# Substitutions in a minibinder against a Thermococcus DUF3598 protein

The target is a DUF3598 domain-containing protein from Thermococcus.

Target sequence: MNETVSKTDAFLKNNGVWEGEFSNYVNQMGGITQRGKMIIEVEATPGGTIIQRNFFVRPDGTKSDYVGIARMRLDGSRLLWVGEEAEDPNTAEEIRNHSFEGIVTEDQIYIVELYEAVGKDGTIERRRNTTHYYFLSDKEAVMTGSVYVNDELLVFASTRLKRVR

Starting binder sequence: MKYGILRLKEVKLKDSDGVENDAQVAAWTNQTEPMPIEVEFLGEDYEVTYKSVDNDPQIVDVELL

Computed backbone of the complex, before any changes:
């Protein structure tokens, strides 16, 4: 166990409510850029638990019900998936062989998830999601991410976040 | 994190000259309420609205902006 003695600043800086405009590049058929607004609500404690709720914001200013809920635990500088209390009760797909690896440093959080999903045609999709937060300050962060399906980049995501609470 | 999956869904985008192009948007399979997104493709902007039914994204509206 690597212990960054109670000074894993990025983990605790993540706590709060963040708002940002995303710009996602869809890597297919000449490319599409998708844009919108999102809110990330994070409850992080010195005891090492974190609950993150992601929402999209509609043009009329309302939040989506839920896009995703994640429950995680910090163990030293490693971020671990807890899962059971963070599951969204909505229509999540069955996935299998989920693994989650996270590293937290003074100003960064880096997450890699691997899992398998069944495509609409019944084929197995091997998926890799990455998420990276870089905290420029206690009020500003950049979040990037990627989604790969069967080793091909599907989406590259970018969001500049500002703390609103 | 989240339990929805980001999947591609085919959409037809008709440009200002009336030319229809095949494209794909990324949509969350757990987004069950209509969700408009702004899409830029080949120099034109669209509002594409989708919702997912049984974990399958459905395009419910396309508007050239």
């Amino acid at each position: 166990m690597n212990e960054t003695v109670s000074k894993t600043d990025a983990f605790l800086k993540n706590n709060g409510v963040w708002e940002g405009e995303f710009s996602n590049y869809v890597n297919q058929m000449g490319g599409i850029t998708q844009r919108g607004k999102m809110i990330i609500e994070v409850e992080a404690t010195p005891g090492g638990t974190i609950i993150q709720r992601n929402f999209f914001v509609r043009p009329d200013g309302t939040k989506s019900d839920y896009v995703g809920i994640a429950r995680m635990r910090l163990d030293g500088s490693r971020l671990l998936w807890v899962g059971e209390e963070a599951e969204d009760p909505n229509t999540a797909e069955e996935i299998r062989n989920h693994s989650f690896e996270g590293i937290v440093t003074e100003d960064q959080i880096y997450i890699v998830e691997l899992y398998e999903a069944v495509g609409k045609d019944g084929t197995i999709e091997r998926r890799r999601n990455t998420t990276h937060y870089y905290f420029l300050s206690d009020k500003e962060a950049v979040m990037t991410g990627s989604v790969y399906v069967n080793d091909e980049l599907l989406v590259f995501a970018s969001t500049r976040l500002k703390r609103v609470r | 994190m989240k339990y929805g999956i980001l999947r591609l869904k085919e959409v037809k985008l008709k440009d200002s000259d009336g030319v229809e192009n095949d494209a794909q948007v990324a949509a969350w399979t757990n987004q069950t309420e209509p969700m408009p997104i702004e899409v830029e493709f080949l120099g034109e902007d669209y509002e594409v609205t989708y919702k997912s039914v049984d974990n399958d994204p459905q395009i419910v509206d396309v508007e050239l902006l």

All structures and binding effects described here are computational predictions, not measurements.

## The N-terminal segment and central loop

Variant G4→P is classified as affinity-enhancing in the prediction. Glycine in the binder's N-terminal loop only grazes target V67, whereas proline rests against it. The ring adds nonpolar surface and restricts the backbone, which may outweigh the loss of a hydrogen bond from binder N30 to the target V67 backbone. This variant becomes the working design, the best so far and the basis for further substitutions.

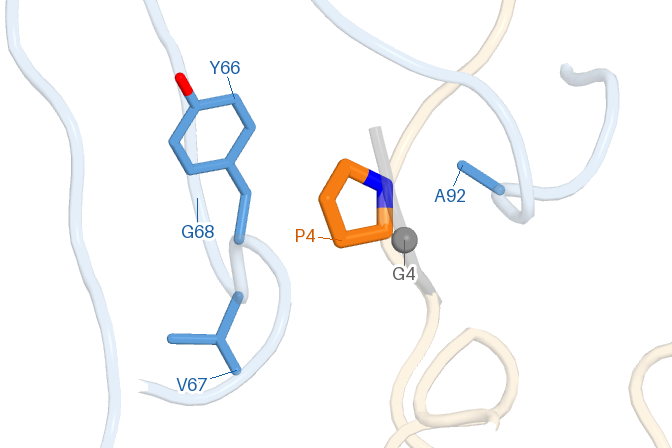
G4→P beside target Y66, V67, G68 and A92, with the old side chain in gray, the new one in orange and target residues in blue. These views use one predicted model apiece and draw its polar contacts as dashes; the text goes by what most predictions agree on, which may be fewer bonds.

The I5→V + D22→S + E47→L variant's predicted binding outperforms that of the working design. Binder I5 touches target E93, I95, Y115 and R127, while the smaller valine retains only E93. Binder position 22, in strand 2, has no stable target contact either way, and position 47, in strand 4, loses a marginal one with target P59. Binder F41 gains contact with target G30, but the contacts do not readily explain the improvement, and no substitution can be credited alone. All three are carried forward.

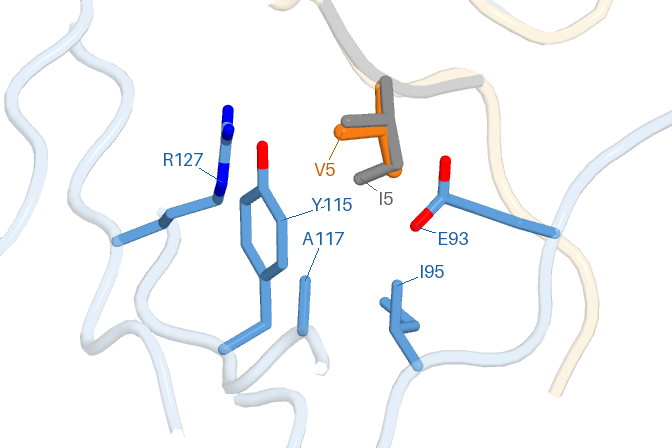
I5→V with target E93, I95, Y115, A117 and R127.

With T29→H, the binder is predicted to underperform the working design. T29, in the central loop between binder strands 2 and 3, hydrogen-bonds to target E93. Histidine lies against target A92 and E93 without that bond, and binder Q31 loses its bond to the target Y66 backbone. A small hydroxyl side chain seems to suit the site better than a bulky one, and T29 stays.

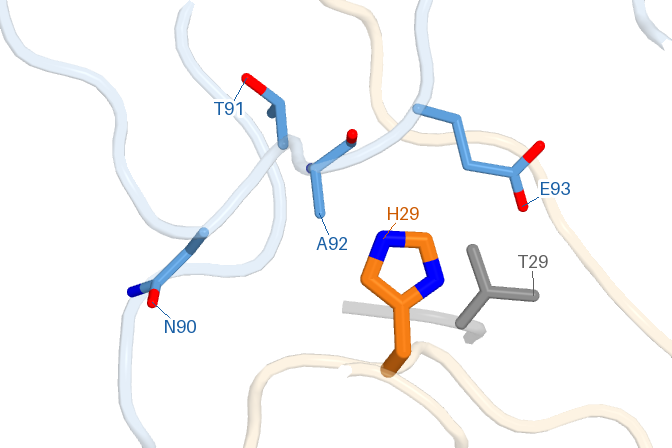
T29→H with target N90, T91, A92 and E93.

Once P4→I is introduced, binding is expected to decrease relative to the working design. Binder P4 now contacts target Y66, V67 and I69, and isoleucine keeps only the first two. A new salt bridge between binder K2 and target E94 does not rescue the variant. Since proline is preferred to both glycine and isoleucine, its shape and rigidity probably matter more than hydrophobicity alone.

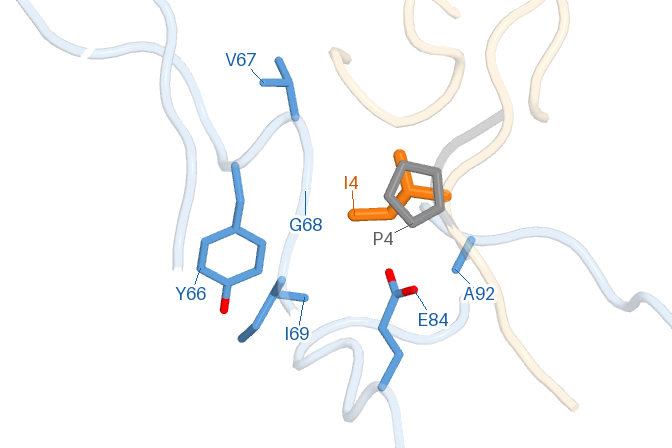
P4→I with target Y66, V67, G68 and I69.

## The N-terminus and strand contacts

Variant M1→N + E40→T + D56→E is predicted to be strongly affinity-reducing. At binder position 1, asparagine preserves the backbone hydrogen bonds to target E94 and I95 but loses methionine's packing against target W81 and H98. In binder strand 3, T40 still pairs with the target T33 backbone, but a hydrogen bond replaces the salt bridge to target R35. In strand 5, E56 loses the salt bridge to target K120. Any of these losses could contribute, and new salt bridges from binder E38 and D45 to target R35 do not make up for them.

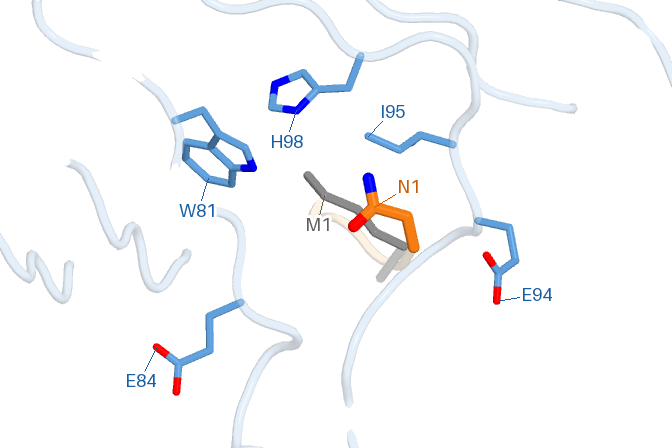
M1→N with target W81, E94, I95 and H98.

The M1→W + M35→V + D56→H variant's modelled binding falls short of the working design's. Tryptophan reproduces the contacts of binder M1, including those with target W81, I95 and H98. The shorter V35, in binder strand 3, keeps target F56 but no longer reaches R58, and binder H56 gives up the salt bridge to target K120. The visible losses thus lie mainly at positions 35 and 56, although a cost from tryptophan cannot be excluded.

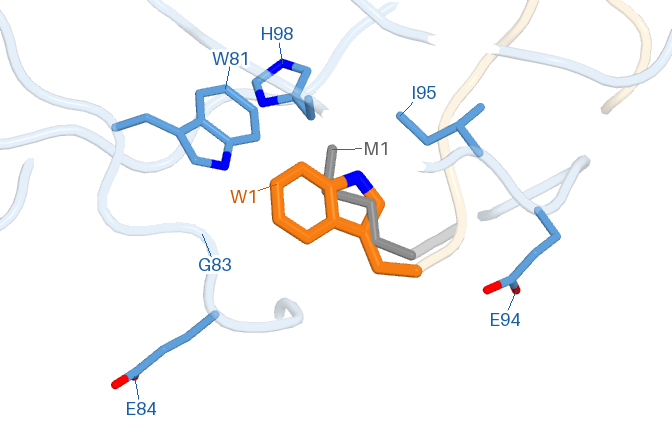
M1→W with target W81, E94, I95 and H98.

Assessed with L6→D + W28→F + P34→Y, the binder is predicted to underperform the working design by a wide margin. In binder strand 1, D6 keeps the backbone hydrogen bond to target R127 but puts a charge where leucine meets the nonpolar target V155. In strand 2, the smaller ring of F28 holds target V67 and loses F56. Binder Y34 has no lasting contact, whereas the P34 backbone bonds to target R58. Reduced hydrophobic packing is a plausible cause, though the three effects cannot be separated.

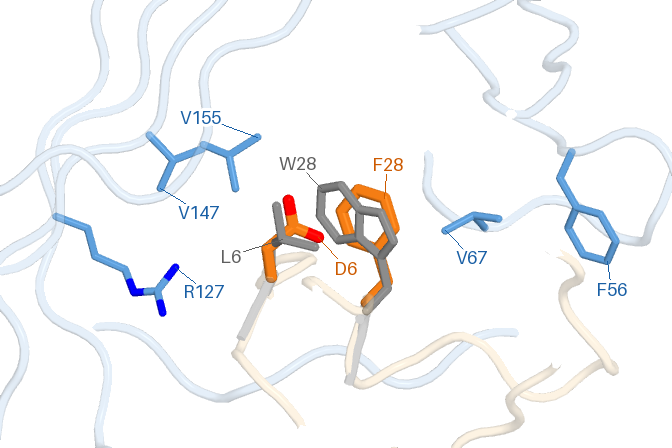
L6→D and W28→F with target F56, V67, R127, V147 and V155.

## Contacts around target D65 and E93

Once Q31→T is introduced, binding is expected to fall below that of the working design. Q31, in the binder's central loop, lies against target D65 and hydrogen-bonds to the backbone of D65 and Y66. Threonine merely brushes target V67, and the neighbouring binder T32 also loses its bond to target D65. Threonine is polar too, but it appears too short to stand in for glutamine.

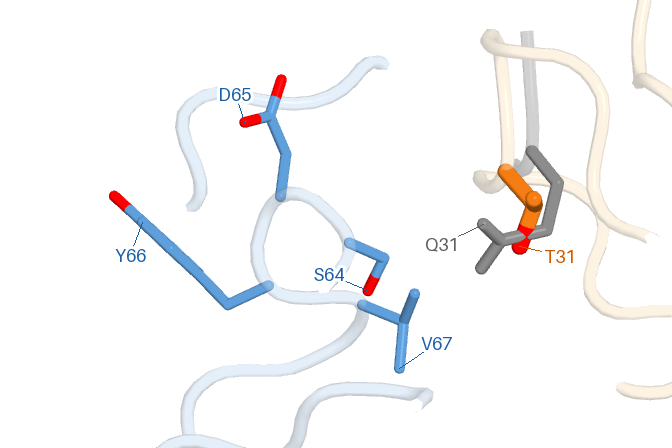
Q31→T with target S64, D65, Y66 and V67.

Variant V5→N + E33→L + L42→F is classified as strongly affinity-reducing in the prediction. Binder N5 exchanges valine's packing against target E93 for glancing contacts with target N90, A92 and E93. Binder L33 settles against target R58, while F42, in the loop after strand 3, loses leucine's faint contact with target G30. The whole binder shifts, and its M1 leaves target W81, E94 and I95 for Q52, N54 and G68. That displacement may account for the large drop, but it cannot be traced to one substitution.

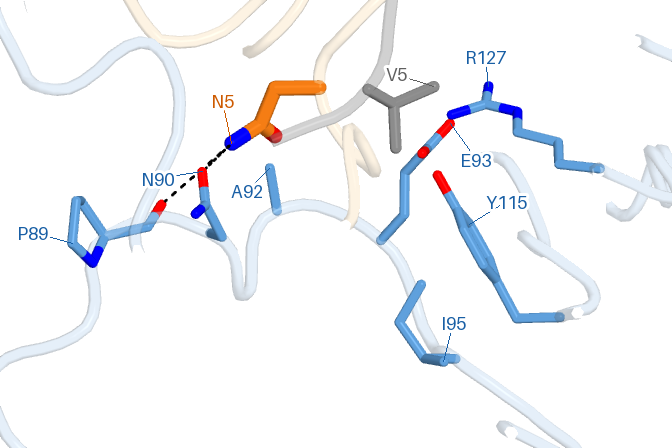
V5→N with target N90, A92, E93 and Y115.

The R7→K variant's predicted binding is weaker than that of the working design. R7, in binder strand 1, forms salt bridges with target E93 and E125 and a hydrogen bond to the target V118 backbone. Lysine keeps only the E93 bridge. Arginine's broad guanidinium group can engage several partners at once, which apparently outweighs its closeness to the positively charged target R127.

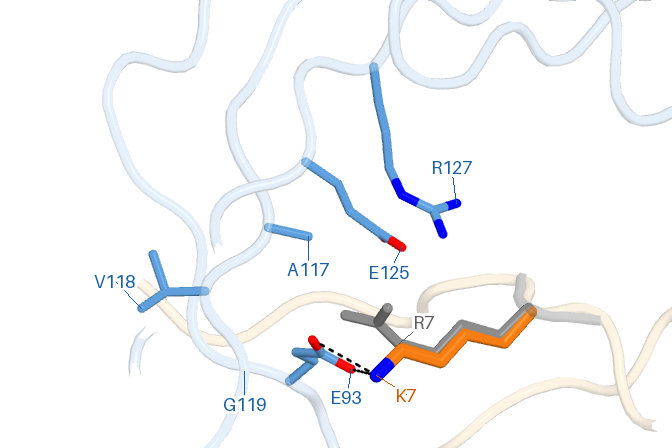
R7→K with target E93, V118, E125 and R127.

With A23→D + A26→E + N30→T, the binder is predicted to perform far below the working design. Both strand 2 substitutions add contacts: D23 meets target I32, and E26 reaches target N24, V26 and Q34. In the central loop, however, binder N30 bonds to target Y66 and T91 and touches A92, and threonine leaves only marginal contacts. Loss of this link may be responsible, as may the new carboxylates beside nonpolar target residues.

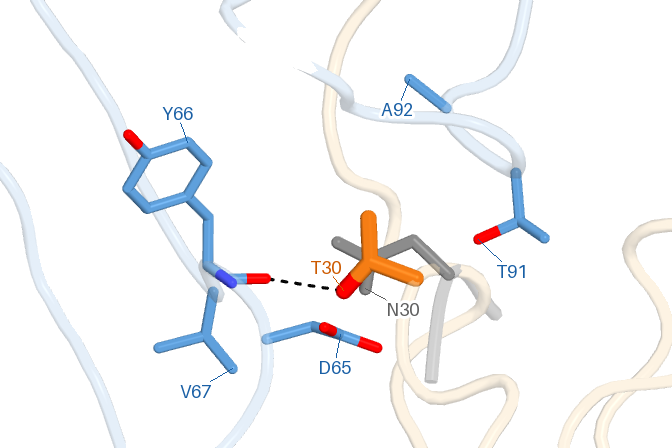
N30→T with target D65, Y66, V67, T91 and A92.

## Contacts around target R58 and A92

Once E33→I is introduced, binding is expected to decrease relative to the working design. E33, in the binder's central loop, scarcely touches target R58, whereas isoleucine packs against it, with no other contact changes. The contacts therefore do not explain the result. Glutamate may offer a longer-range attraction to the arginine, or simply suit an exposed position better.

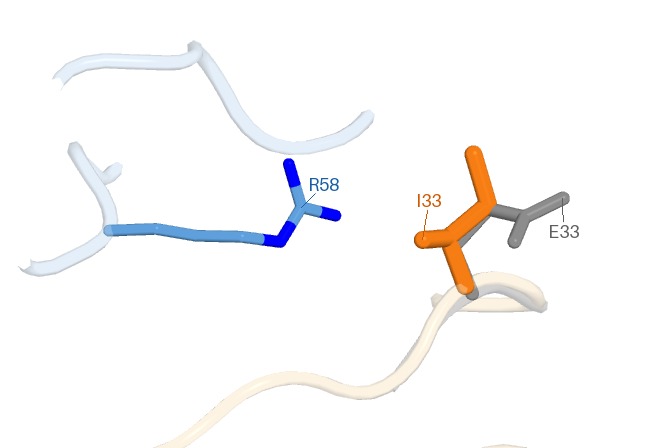
E33→I with target R58.

Variant K2→R + M35→S + P36→F is predicted to be affinity-reducing. Binder K2 lies along target D88 and A92 and bonds to the A92 backbone, while arginine only skims that target loop. In binder strand 3, S35 largely forfeits methionine's packing against target F56 and R58, and F36 keeps target P59 but loses R58. Binder Q31 also loses its bonds to target D65 and Y66, so the cost may be spread over several sites.

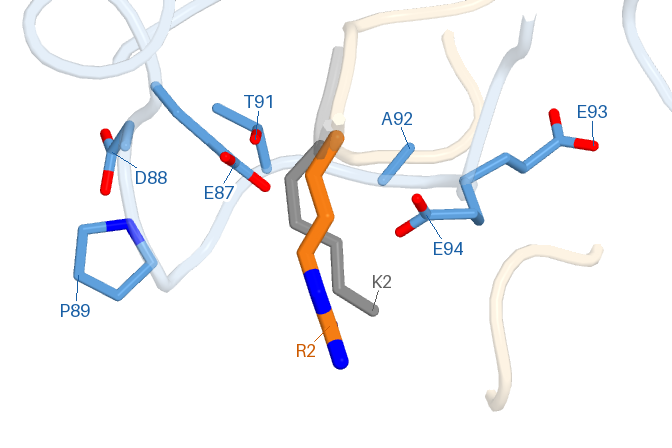
K2→R with target D88, P89, T91, A92, E93 and E94.

The R7→H + A26→N + T29→R variant's computed binding falls far below the working design's. Binder H7 keeps none of arginine's interactions, while N26 preserves the backbone bond to target Q34. Binder R29 touches target A92 and forms a salt bridge with E93 in place of threonine's hydrogen bond. The binder also moves on the target, and its M1 loses its contacts with target W81 and its bonds to E94 and I95. The result agrees with the single substitutions at positions 7 and 29, without showing which change dominates.

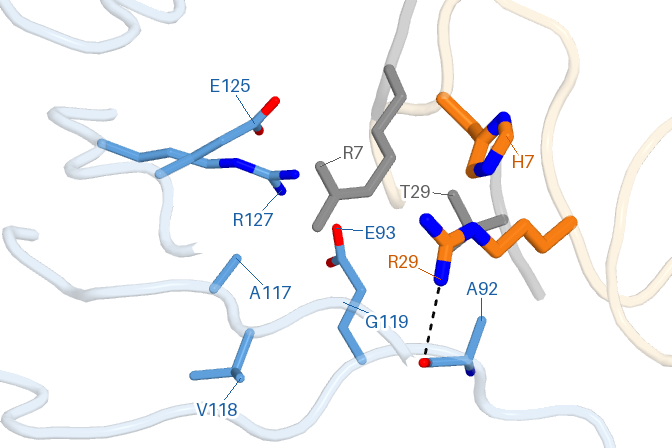
R7→H and T29→R with target A92, E93, V118, E125 and R127.

## The target surface spanning T91, Y115 and E125

Assessed with Y3→R + V5→I + Q24→Y, the binder is predicted to underperform the working design. Binder Y3 sits among target W81, I95, E113 and Y115 and hydrogen-bonds to E113. Arginine makes a salt bridge there but loses W81. Binder I5 regains contact with target Y115, and Y24, in strand 2, still touches target Q28 but lacks the backbone hydrogen bond. The added charge pair and packing apparently do not repay these losses, though no single cause is isolated.

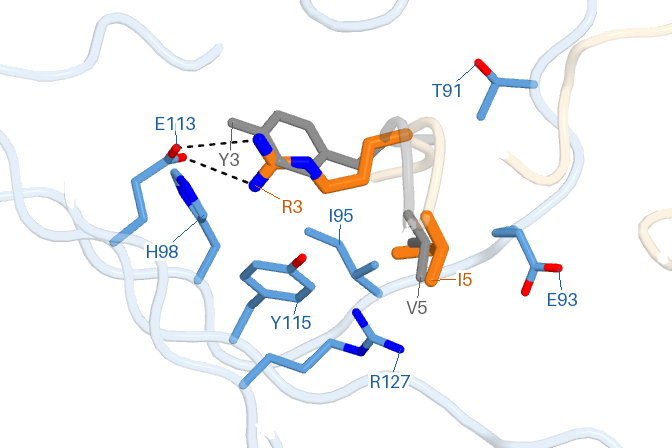
Y3→R and V5→I with target E93, I95, E113 and Y115.

Once N55→D is introduced, binding is expected to drop below that of the working design. The binder loop residue N55 hydrogen-bonds to the target T91 backbone and rests against target E93. Aspartate stays beside E93 but loses the bond. Replacing a neutral hydrogen-bond donor with a negative charge next to a glutamate is a likely source of the penalty.

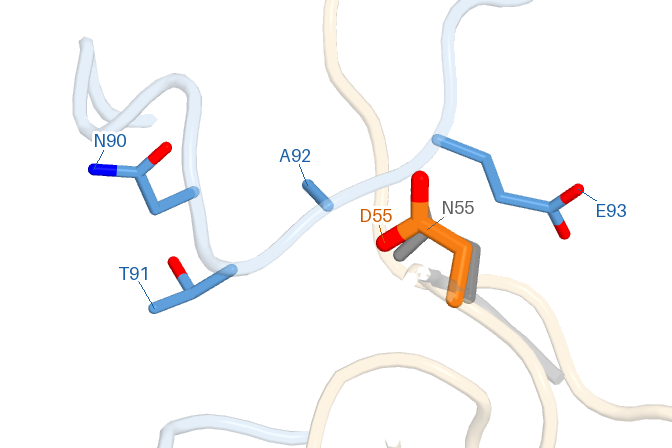
N55→D with target N90, T91, A92 and E93.

Variant Y3→S is classified as affinity-reducing in the prediction. Serine keeps the backbone pairing with target E93 and contact with I95, but loses target W81, Y115 and E113, including the hydrogen bond to the last. Together with the variant carrying arginine here, this suggests that the site favors an aromatic ring with a hydroxyl at its far end.

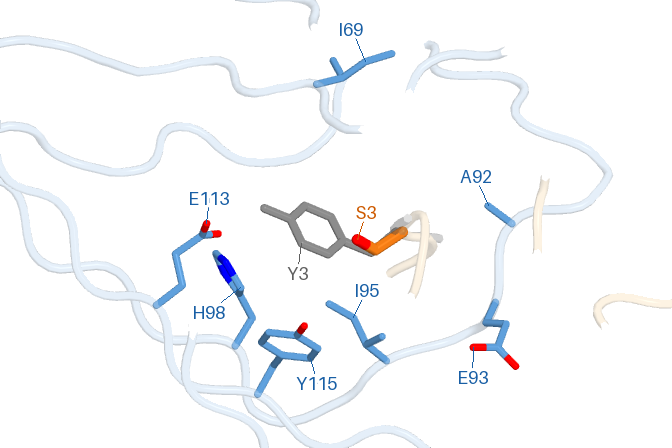
Y3→S with target E93, I95, E113 and Y115.

The T32→N variant's predicted binding parallels that of the working design. Both residues bond to target D65 through the backbone of the binder's central loop, which may explain the tolerance. Threonine's packing against target T91 disappears, as does the bond from binder N55 to T91, while N55 gains contact with target A92. That bond's loss carries no net cost here, hinting that charge matters more in N55→D. The working design keeps T32.

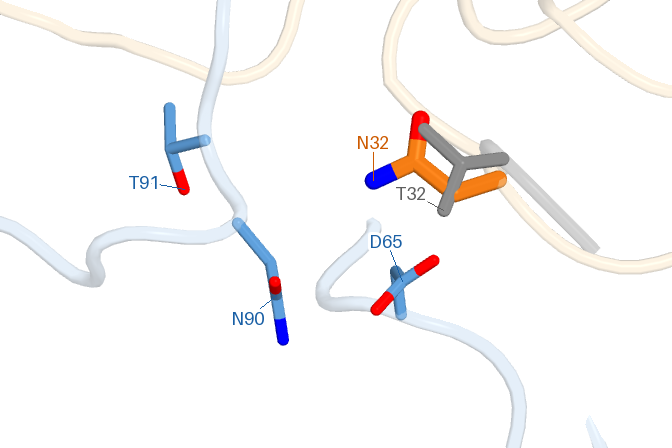
T32→N with target D65, N90 and T91.

With R7→K + A23→T + E33→Q, the binder is predicted to underperform the working design substantially. Binder K7 again bridges to target E93 while losing E125 and V118. Binder positions 23 and 33 make only faint contacts before and after, but binder Q31 and N55 lose their bonds to target Y66 and T91, respectively. The drop exceeds that of R7→K alone, so the other substitutions probably contribute, although their own contacts do not show how.

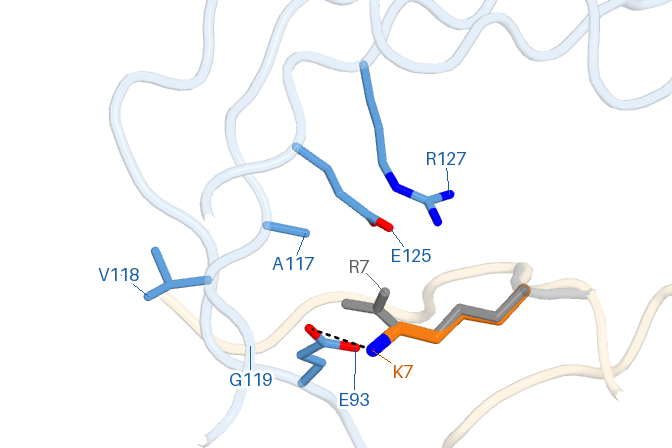
R7→K with target E93, V118, E125 and R127.

## The interface as a whole

The best design overall carries G4→P + I5→V + D22→S + E47→L. Its predicted binding is far better than that of the starting design, and its interface is modelled with confidence.

Final binder sequence: MKYPVLRLKEVKLKDSDGVENSAQVAAWTNQTEPMPIEVEFLGEDYLVTYKSVDNDPQIVDVELL

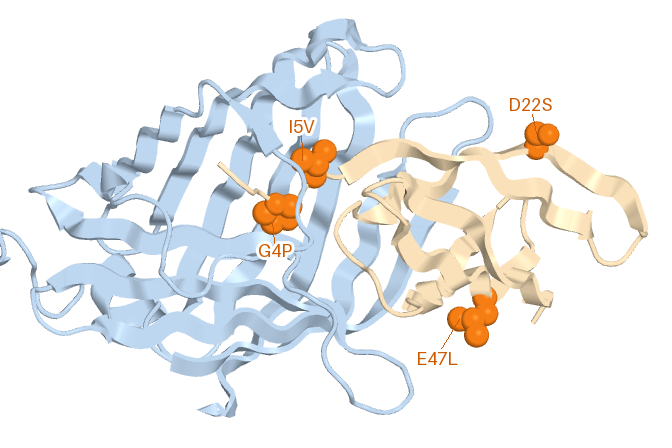
The whole final complex, with the target in pale blue, the binder in pale orange and the side chains that differ from the start as orange spheres.

The predictions favor a binder whose N-terminal backbone pairs with target E93 to I95. They prefer tyrosine at binder position 3 against target W81, E113 and Y115, proline at 4 against target Y66, V67 and I69, and arginine at 7 spanning target E93 and E125. In the central loop, they favor a small hydrogen-bonding residue at 29, glutamine's reach at 31 and glutamate over isoleucine at 33, while position 32 accepts threonine or asparagine. At 55, a neutral amide is preferred beside target E93.

Evidence from combined substitutions is less certain. It points to nonpolar side chains at binder positions 1, 5, 6, 28 and 35, asparagine at 30, and E40 and D56 opposite target R35 and K120. Binder strand 3 also pairs through its backbone with target T33 and R35. The predictions disfavor shortening side chains that reach several partners, placing acids beside target E93 or nonpolar patches, and giving up specific hydrogen bonds for extra bulk.